Scientist: The binder covers a surface of L-serine deaminase from Bacillota that is mostly helical, with an exposed strand at one side and many lysines around a few hydrophobic side chains.

The target sequence is: MREYSAFDILGPIMIGPSSSHTAGAARLGKIAKTIAGGKILKVQFLLHGSFAKTYKGHGTDKALVAGILGMDPWDENLKESIILARKEGIKIEFKEIDLGDVHPNTVKFIIEKDNGETCEMVGSSIGGGNVVISEVDGDKIEFTGSYPTILINHMDVPGMVAKVSDILYKHKINIAFMRVYRKSTRGSGATMVFEVDDLISEDVVNEINEISNIKKIRAINPITEEE

The starting minibinder, 89 residues long, is: MNIESKFLEAYVEKKDEDGNPIEIDVQYYSDPKEKLVALSTWHLGTPTVDFFEEEEFDIAKKAIEELIEYAKDRDKEVAKTLQEILDLL

Predicted starting complex, target first:
Amino acid sequence: MREYSAFDILGPIMIGPSSSHTAGAARLGKIAKTIAGGKILKVQFLLHGSFAKTYKGHGTDKALVAGILGMDPWDENLKESIILARKEGIKIEFKEIDLGDVHPNTVKFIIEKDNGETCEMVGSSIGGGNVVISEVDGDKIEFTGSYPTILINHMDVPGMVAKVSDILYKHKINIAFMRVYRKSTRGSGATMVFEVDDLISEDVVNEINEISNIKKIRAINPITEEE
Amino acid sequence: MNIESKFLEAYVEKKDEDGNPIEIDVQYYSDPKEKLVALSTWHLGTPTVDFFEEEEFDIAKKAIEELIEYAKDRDKEVAKTLQEILDLL
């Protein structure tokens, strides 16, 4: 009796993610790509815990790279991601690291861009395809990427939350969650994280970026499969 | 539009001298502009990737032939796919 495989049914599509571990890895890579912005030249993946182990690591490596290329976990080209990164001129490195007291499925991204800037992100795949982002550019924060998300680095002075939320109000954007994270008590800066109900337009980003004492703003809109 | 591409993949698991797994993923890719082979090795928690363009295929062929020899008595389907890749080089 001949056994039929997915390759017999799907033709040349060879392998995609088959677990929540791999699906989460692809989502982490895509969030990291969005946070970095611009053109990526090199990515180092610093793998903690089970991201660093066994034949599942081959699936994890392909998924992480696929996300960096902008692929979703269900993309049929996911298994080709390492080749496709090569064709786009993106240099890929993997290293094992111990990140201490973090979720076992944690990865740190170190991304070099064509403008000379470096972007860093720490994220974890926590099961069911769900992820948590716990650091961006060394700042400890928390968001999931399940909502359109605005990250704002700003001076730690009065009125910053009010000014940003006023712009969100004027654009009729409802806030699902918000948090403010301070770096230190010596006024070195803060990060606001807004998880909102509506996609974030360039107009919103530009208006917020015009506020005095804003250092940097990033908008991360989730991409969902619609059918 | 990428309508003339081909992709083949074969996965081999071996063991090193201490019994640790060595996972080897052989990928072949072609389109009208190029042919590539990627050999990804995952050993002791760290993957490495070596790319071979057409002028380097003699090196990739030797590696694939060794993997076929290893696989032919262990996994006939993997050995068959490795042979299909080899035949395209």
């Amino acid at each position: 009796m001949r056994e039929y495989s997915a390759f017999d049914i799907l033709g040349p599509i060879m392998i995609g993610p088959s677990s929540s571990h791999t699906a989460g890895a692809a989502r982490l890579g895509k969030i990291a790509k969005t946070i970095a912005g611009g053109k990526i030249l090199k990515v180092q993946f610093l793998l903690h815990g089970s991201f660093a182990k066994t034949y599942k690591g081959h699936g994890t490596d392909k998924a992480l790279v696929a996300g960096i290329l902008g692929m979703d976990p269900w993309d049929e080209n996911l298994k080709e991601s390492i080749i496709l990164a090569r064709k786009e001129g993106i240099k890929i490195e993997f290293k094992e690291i111990d990140l201490g007291d973090v979720h076992p499925n944690t990865v740190k991204f170190i991304i070099e861009k064509d403008n000379g800037e470096t972007c860093e992100m720490v994220g974890s795949s926590i099961g069911g395809g769900n992820v948590v982002i716990s650091e961006v550019d060394g700042d400890k924060i928390e968001f999931t990427g399940s909502y359109p998300t605005i990250l704002i680095n700003h001076m730690d002075v009065p009125g910053m939350v009010a000014k940003v939320s006023d712009i969100l109000y004027k654009h009729k954007i409802n806030i699902a969650f918000m948090r403010v994270y301070r770096k230190s008590t010596r006024g070195s800066g803060a990060t606001m994280v807004f998880e909102v109900d509506d996609l974030i337009s360039e107009d919103v980003v530009n208006e917020i970026n015009e506020i005095s004492n804003i250092k940097k703003i990033r908008a991360i809109n989730p991409i969902t499969e619609e059918e | 539009m990428n309508i003339e591409s081909k992709f083949l993949e074969a996965y081999v698991e071996k063991k090193d001298e201490d019994g640790n797994p060595i996972e080897i993923d052989v990928q072949y890719y072609s389109d009208p502009k190029e042919k590539l082979v990627a050999l990804s090795t995952w050993h002791l928690g760290t993957p490495t990737v070596d790319f071979f363009e057409e002028e380097e295929f003699d090196i990739a062929k030797k590696a694939i032939e060794e993997l076929i020899e290893y696989a032919k008595d262990r996994d006939k389907e993997v050995a068959k796919t490795l042979q299909e890749i080899l035949d395209l080089l």

How do they meet?

Colleague: All structures and binding effects here are computed rather than measured. The binder lays a four-stranded sheet against the target. Its acidic residues pair with target Lys62, Arg86 and Lys87, while its aromatic rings cover patches around target Ala52 and Ile83.

Scientist: How does Pro47→Glu in the binder change affinity for the target?

Colleague: It probably raises it. On strand 4, proline only rests against target Phe94. Glutamate keeps that contact, hydrogen-bonds to target Tyr55 and forms a salt bridge with Lys56. A backbone hydrogen bond with Phe94 also appears, plausibly because glutamate has the amide hydrogen that proline lacks. These gains seem to outweigh the nearby negative charge of target Asp61. This variant becomes the parent sequence, on which further mutations are made.

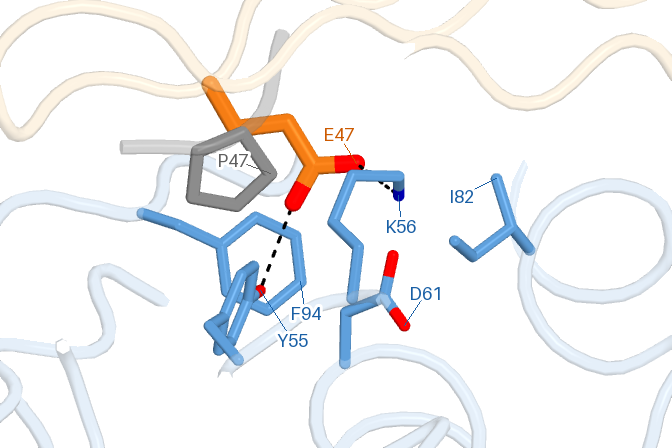
Pro47→Glu, with the old side chain in gray, the new one in orange, and target residues including Tyr55, Lys56 and Phe94 in blue. These views use one predicted model apiece and draw its polar contacts as dashes; the description keeps to bonds found in a majority of the models.

Scientist: Tell me whether Glu9→Asp/Gln27→Met raises binding.

Colleague: It does in the prediction, and both mutations are carried forward. The shorter acid on strand 1 still pairs with target Lys62. On strand 2, methionine gives up glutamine's hydrogen bond to the backbone of target Lys79 and only grazes Lys62, Ile82 and Ile83. These contacts don't explain the gain.

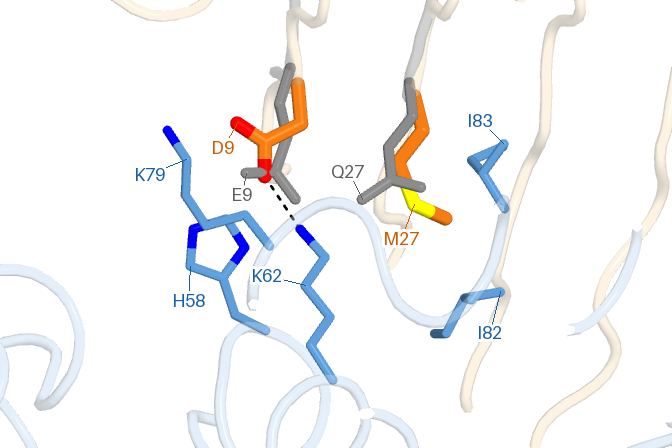
Glu9→Asp/Gln27→Met beside target Lys62, Lys79, Ile82 and Ile83.

Scientist: What is the expected affinity change for the Tyr29→Trp/Ala38→Leu variant?

Colleague: A decrease, so the parent sequence stands. On strand 2, tryptophan trades tyrosine's hydrogen bond to target Lys87 for one to Glu80, while leucine on strand 3 makes little contact. The binder shifts, losing its Asp31 salt bridge and its Glu47 backbone hydrogen bond. The added bulk may keep the sheet from seating as before.

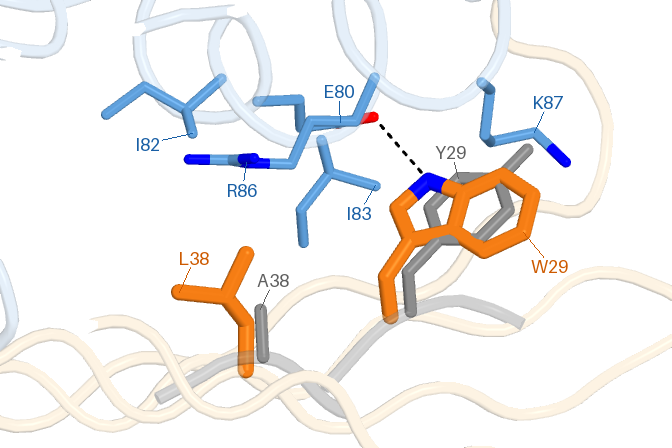
Tyr29→Trp/Ala38→Leu with target Glu80, Ile83, Arg86 and Lys87.

Scientist: How does Phe7→Arg/Glu23→Thr/Glu47→Met change affinity?

Colleague: It probably lowers it sharply, and none of these is kept. Arginine on strand 1 pairs with target Glu80 but loses the ring's packing against Lys79. Position 23 on strand 2 loses already faint contacts. Methionine retains the backbone bond to target Phe94 but cannot form the salt bridge with Lys56, and the binder moves. That lost charge pair may matter, though its share can't be separated.

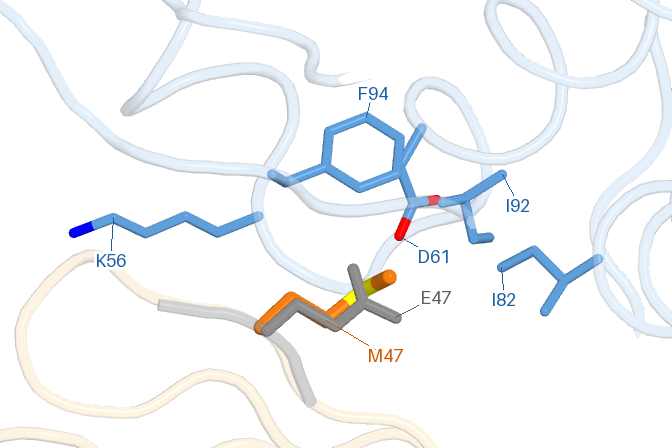
Glu47→Met near target Lys56, Asp61 and Phe94.

Scientist: Does Tyr11→Phe/Glu23→Ser raise binding?

Colleague: It doesn't; predicted binding is flat. Tyr11 on binder strand 1 has no consistent contact in this parent, whereas phenylalanine lies against target Lys56 and Gly57. Serine also meets Lys56. The extra packing brings no clear benefit, so the parent sequence is unchanged.

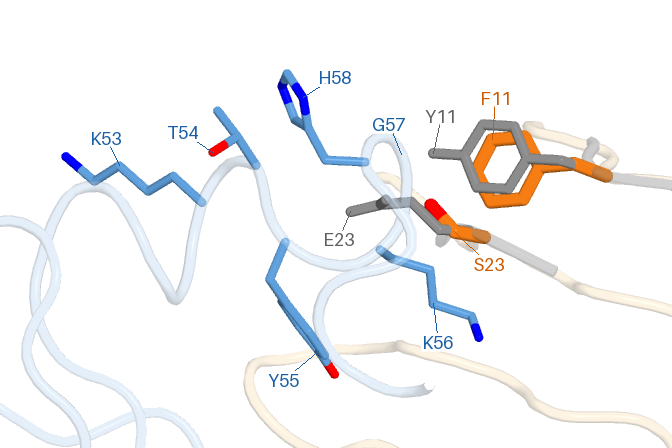
Tyr11→Phe/Glu23→Ser alongside target Lys53, Lys56 and Gly57.

Scientist: What affinity change is expected for Ser5→Lys/Asp9→Asn/Glu23→Asn?

Colleague: An increase, and all three join the parent sequence. From a loop where serine makes no lasting contact, lysine hydrogen-bonds to target Asn77 and forms a salt bridge with Glu80. Binder Asn9 gives up the salt bridge to target Lys62, and binder Asn23 only brushes target Lys56. The new lysine is a plausible source of the gain, but no variant isolates it. In this complex, binder Tyr11 sits against target Ile13, Lys56 and Gly57.

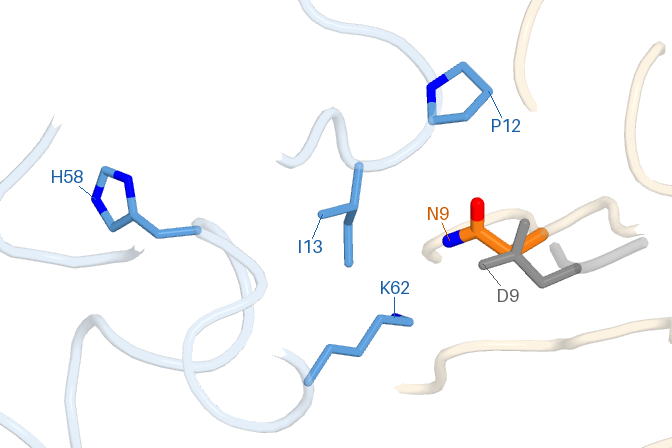
Asp9→Asn near target Ile13, His58 and Lys62.

Scientist: How does Asn9→Glu/Thr46→Glu/Val78→Thr affect affinity?

Colleague: It probably lowers it, and the variant is set aside. Glutamate at position 9 restores the salt bridge to target Lys62, but the binder shifts and its Tyr11 and Trp42 lose some packing. Position 46 on strand 4 still only skims target Phe94 and Lys95, and position 78 on helix 2 stays out of contact. The lost packing may cost more than the salt bridge returns.

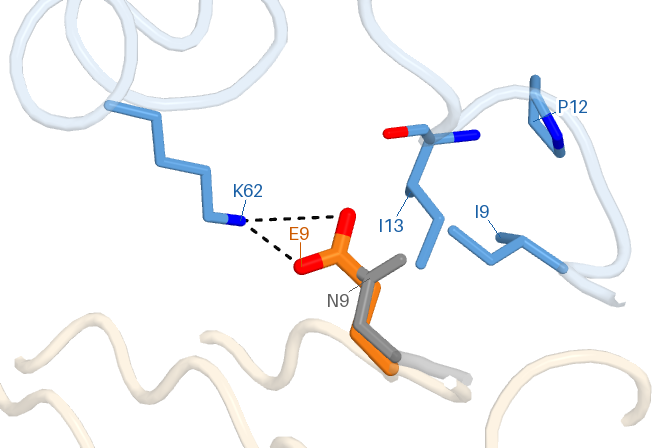
Asn9→Glu with target Pro12, Ile13 and Lys62.

Scientist: Say whether Tyr11→Leu/Thr46→Val raises binding.

Colleague: It doesn't; it lowers modelled binding, so neither is retained. Leucine reaches target Lys56 but misses Ile13 and Gly57, while valine is as peripheral as threonine. I would infer that a branched side chain covers this patch less well than a broad ring, though valine could contribute to the drop.

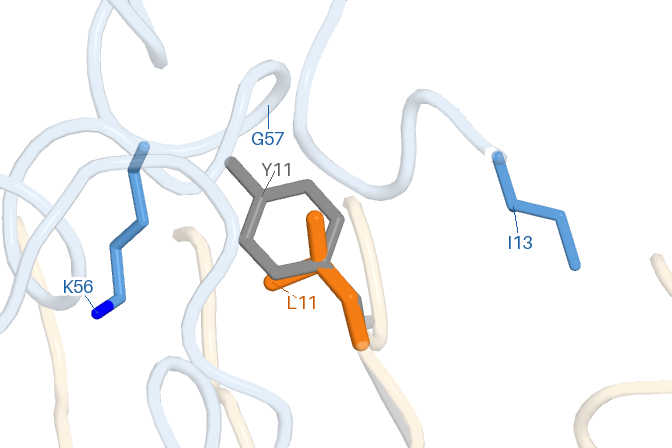
Tyr11→Leu beside target Ile13, Lys56 and Gly57.

Scientist: What is the expected change for Tyr11→Gln alone?

Colleague: A decrease, so tyrosine stays. Glutamine hydrogen-bonds to the backbone of target Lys56 but gives up the ring's packing. With only one mutation involved, this is more direct evidence that covering the patch is worth more than an added polar contact.

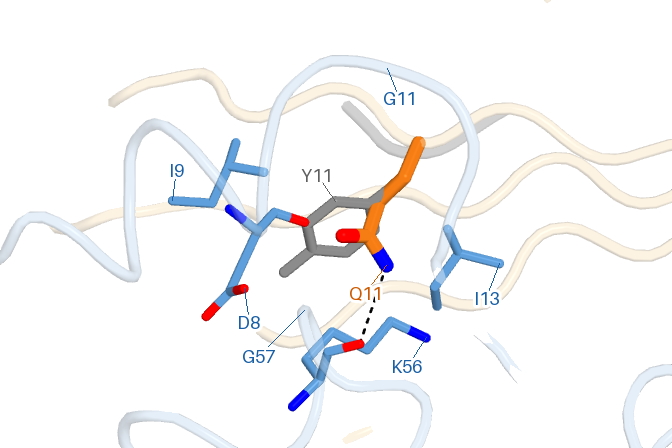
Tyr11→Gln among target residues including Ile13, Lys56 and Gly57.

Scientist: How does Tyr11→Phe/Tyr29→Leu/Glu47→Lys change affinity?

Colleague: It probably lowers it a great deal, and the parent sequence stands. Phenylalanine touches only target Lys56, and leucine loses tyrosine's contact with target Lys87. The new lysine pairs with target Asp61 but forfeits glutamate's bonds to Tyr55 and Lys56. Binder Ser40 and Trp42 also let go of target Lys56. Disrupting that network is a likely cost, although any of the three mutations could contribute.

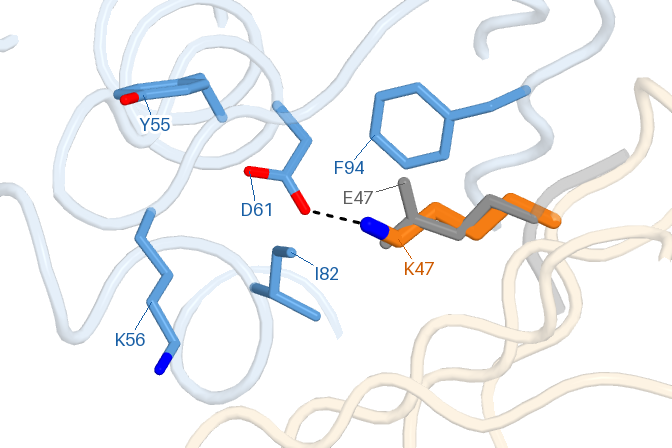
Glu47→Lys with target Tyr55, Lys56, Asp61 and Phe94.

Scientist: Does Asp25→Glu raise binding?

Colleague: No, it is predicted to lower it, so aspartate stays. On strand 2, aspartate pairs with target Lys62. Glutamate reaches target Lys56 as well, but also comes close to Asp61, and binder Tyr11 loses contact with target Gly57. The extra methylene may bring enough repulsion and rearrangement to outweigh the added salt bridge.

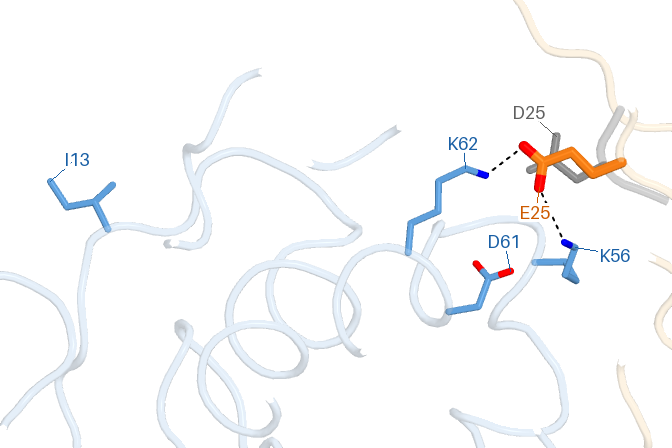
Asp25→Glu near target Lys56, Asp61 and Lys62.

Scientist: What is the expected affinity change for Phe51→Tyr/Lys80→Glu?

Colleague: None to speak of, and neither is adopted. On strand 4, tyrosine adds a hydrogen bond to the backbone of target Ile82 and keeps the packing against Ile82 and Arg86, but loses Ile83 as the binder shifts. Those changes may cancel. The binder's own position 80, on helix 2, makes no regular contact with either side chain.

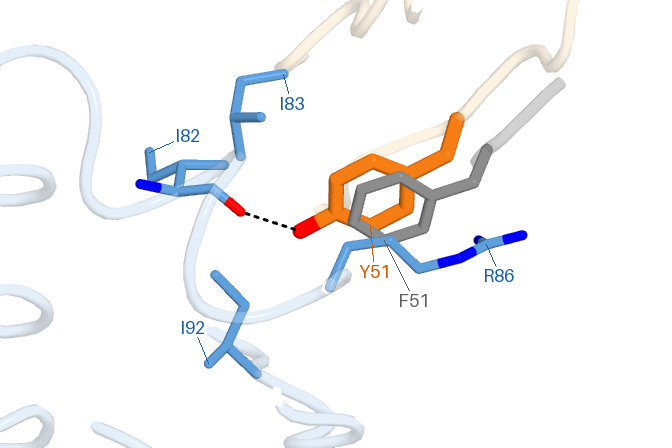
Phe51→Tyr beside target Ile82, Ile83 and Arg86.

Scientist: How does Tyr11→Arg change affinity?

Colleague: It probably lowers it steeply, and it is not kept. Arginine lies against target Lys56 and bonds to its backbone, but leaves Ile13 and Gly57. It also puts positive charge near target Lys56 and Lys62, which may explain why it fares worse than neutral glutamine.

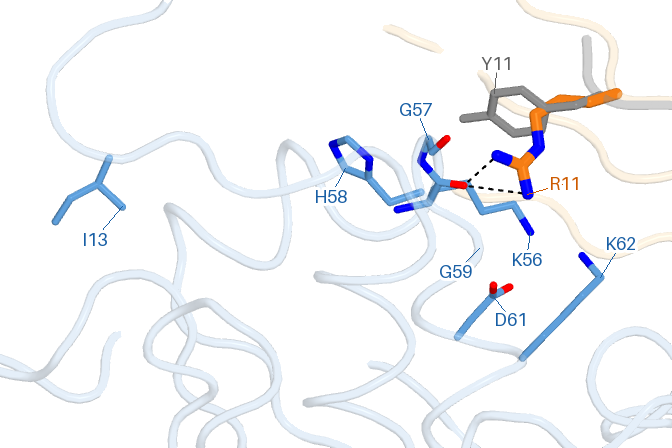
Tyr11→Arg with target Ile13, Lys56, Gly57 and Lys62.

Scientist: Tell me whether Phe7→Tyr/Tyr11→Ser/Gly45→Tyr raises binding.

Colleague: It doesn't; computed binding is far weaker, so the parent sequence holds. Tyrosine at position 7 adds a hydrogen bond to the backbone of target Lys79. Tyrosine at loop position 45 keeps glycine's backbone bond to target Glu96 and adds packing there and at Lys53. Serine, however, loses all of Tyr11's steady contacts. That fits the other losses at position 11, without ruling out a cost from the new tyrosines.

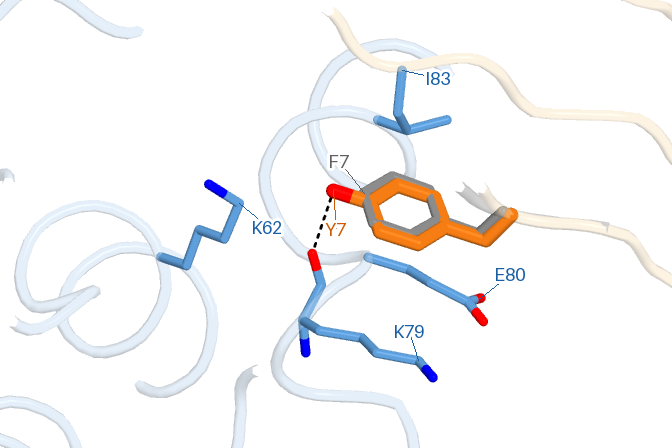
Phe7→Tyr near target Lys79, Glu80 and Ile83.

Scientist: What change in affinity is expected for Asp25→Ile/Asp31→His?

Colleague: A large decrease, and neither is kept. In the parent sequence, these strand 2 aspartates pair with target Lys62 and Lys87, respectively. The variant cannot be placed reliably on the target, so its contacts are unknown. Removing both acids plausibly takes away anchors that orient the sheet.

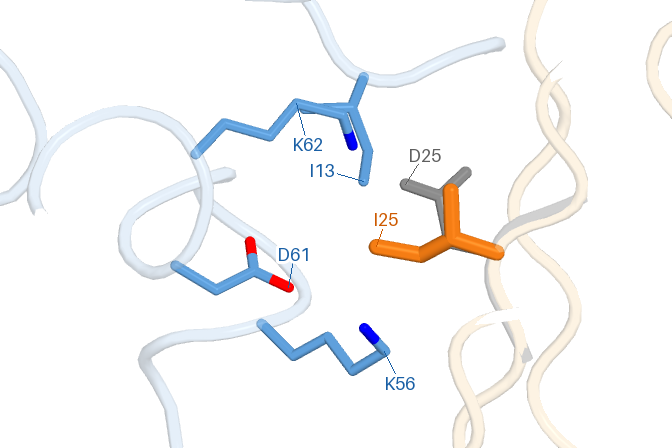
Asp25→Ile, with the variant overlaid on the parent's pose, near target Lys56, Asp61 and Lys62.

Scientist: Which design ranks best overall?

Colleague: The one carrying Ser5→Lys/Glu9→Asn/Glu23→Asn/Gln27→Met/Pro47→Glu relative to the start. Its predicted binding is far better than the starting design's, and its interface is modelled with confidence.

Its sequence is: MNIEKKFLNAYVEKKDEDGNPINIDVMYYSDPKEKLVALSTWHLGTETVDFFEEEEFDIAKKAIEELIEYAKDRDKEVAKTLQEILDLL

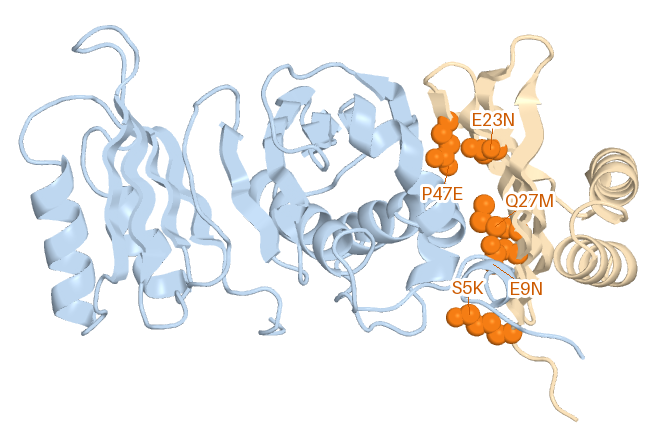
The final complex, with the target in pale blue, the binder in pale orange, and side chains that differ from the start as orange spheres.

Scientist: So what does this target want from a binder?

Colleague: The predictions favor a sheet with acids facing the target's positive charges: binder Asp25 at target Lys62, Asp31 and Glu34 at target Lys87, Glu53 at target Arg86, and Glu47 at target Lys56. Binder Lys5 supplies the opposite pairing at target Glu80, while the backbones of binder Gly45 and Glu47 bond to the target's exposed strand.

They also favor aromatic coverage, most clearly by binder Tyr11 over target Ile13, Lys56 and Gly57. Binder Phe7, Tyr29, Trp42 and Phe51 provide much of the remaining packing, though none is varied alone.

They disfavor proline at position 47, a longer acid at 25, and glutamine or arginine at 11. Combinations that remove the acid at 47, remove both aspartates at 25 and 31, or enlarge 29 and 38 together also fare poorly. On this surface, an extra hydrogen bond or salt bridge seldom helps predicted binding when it comes at the expense of ring packing.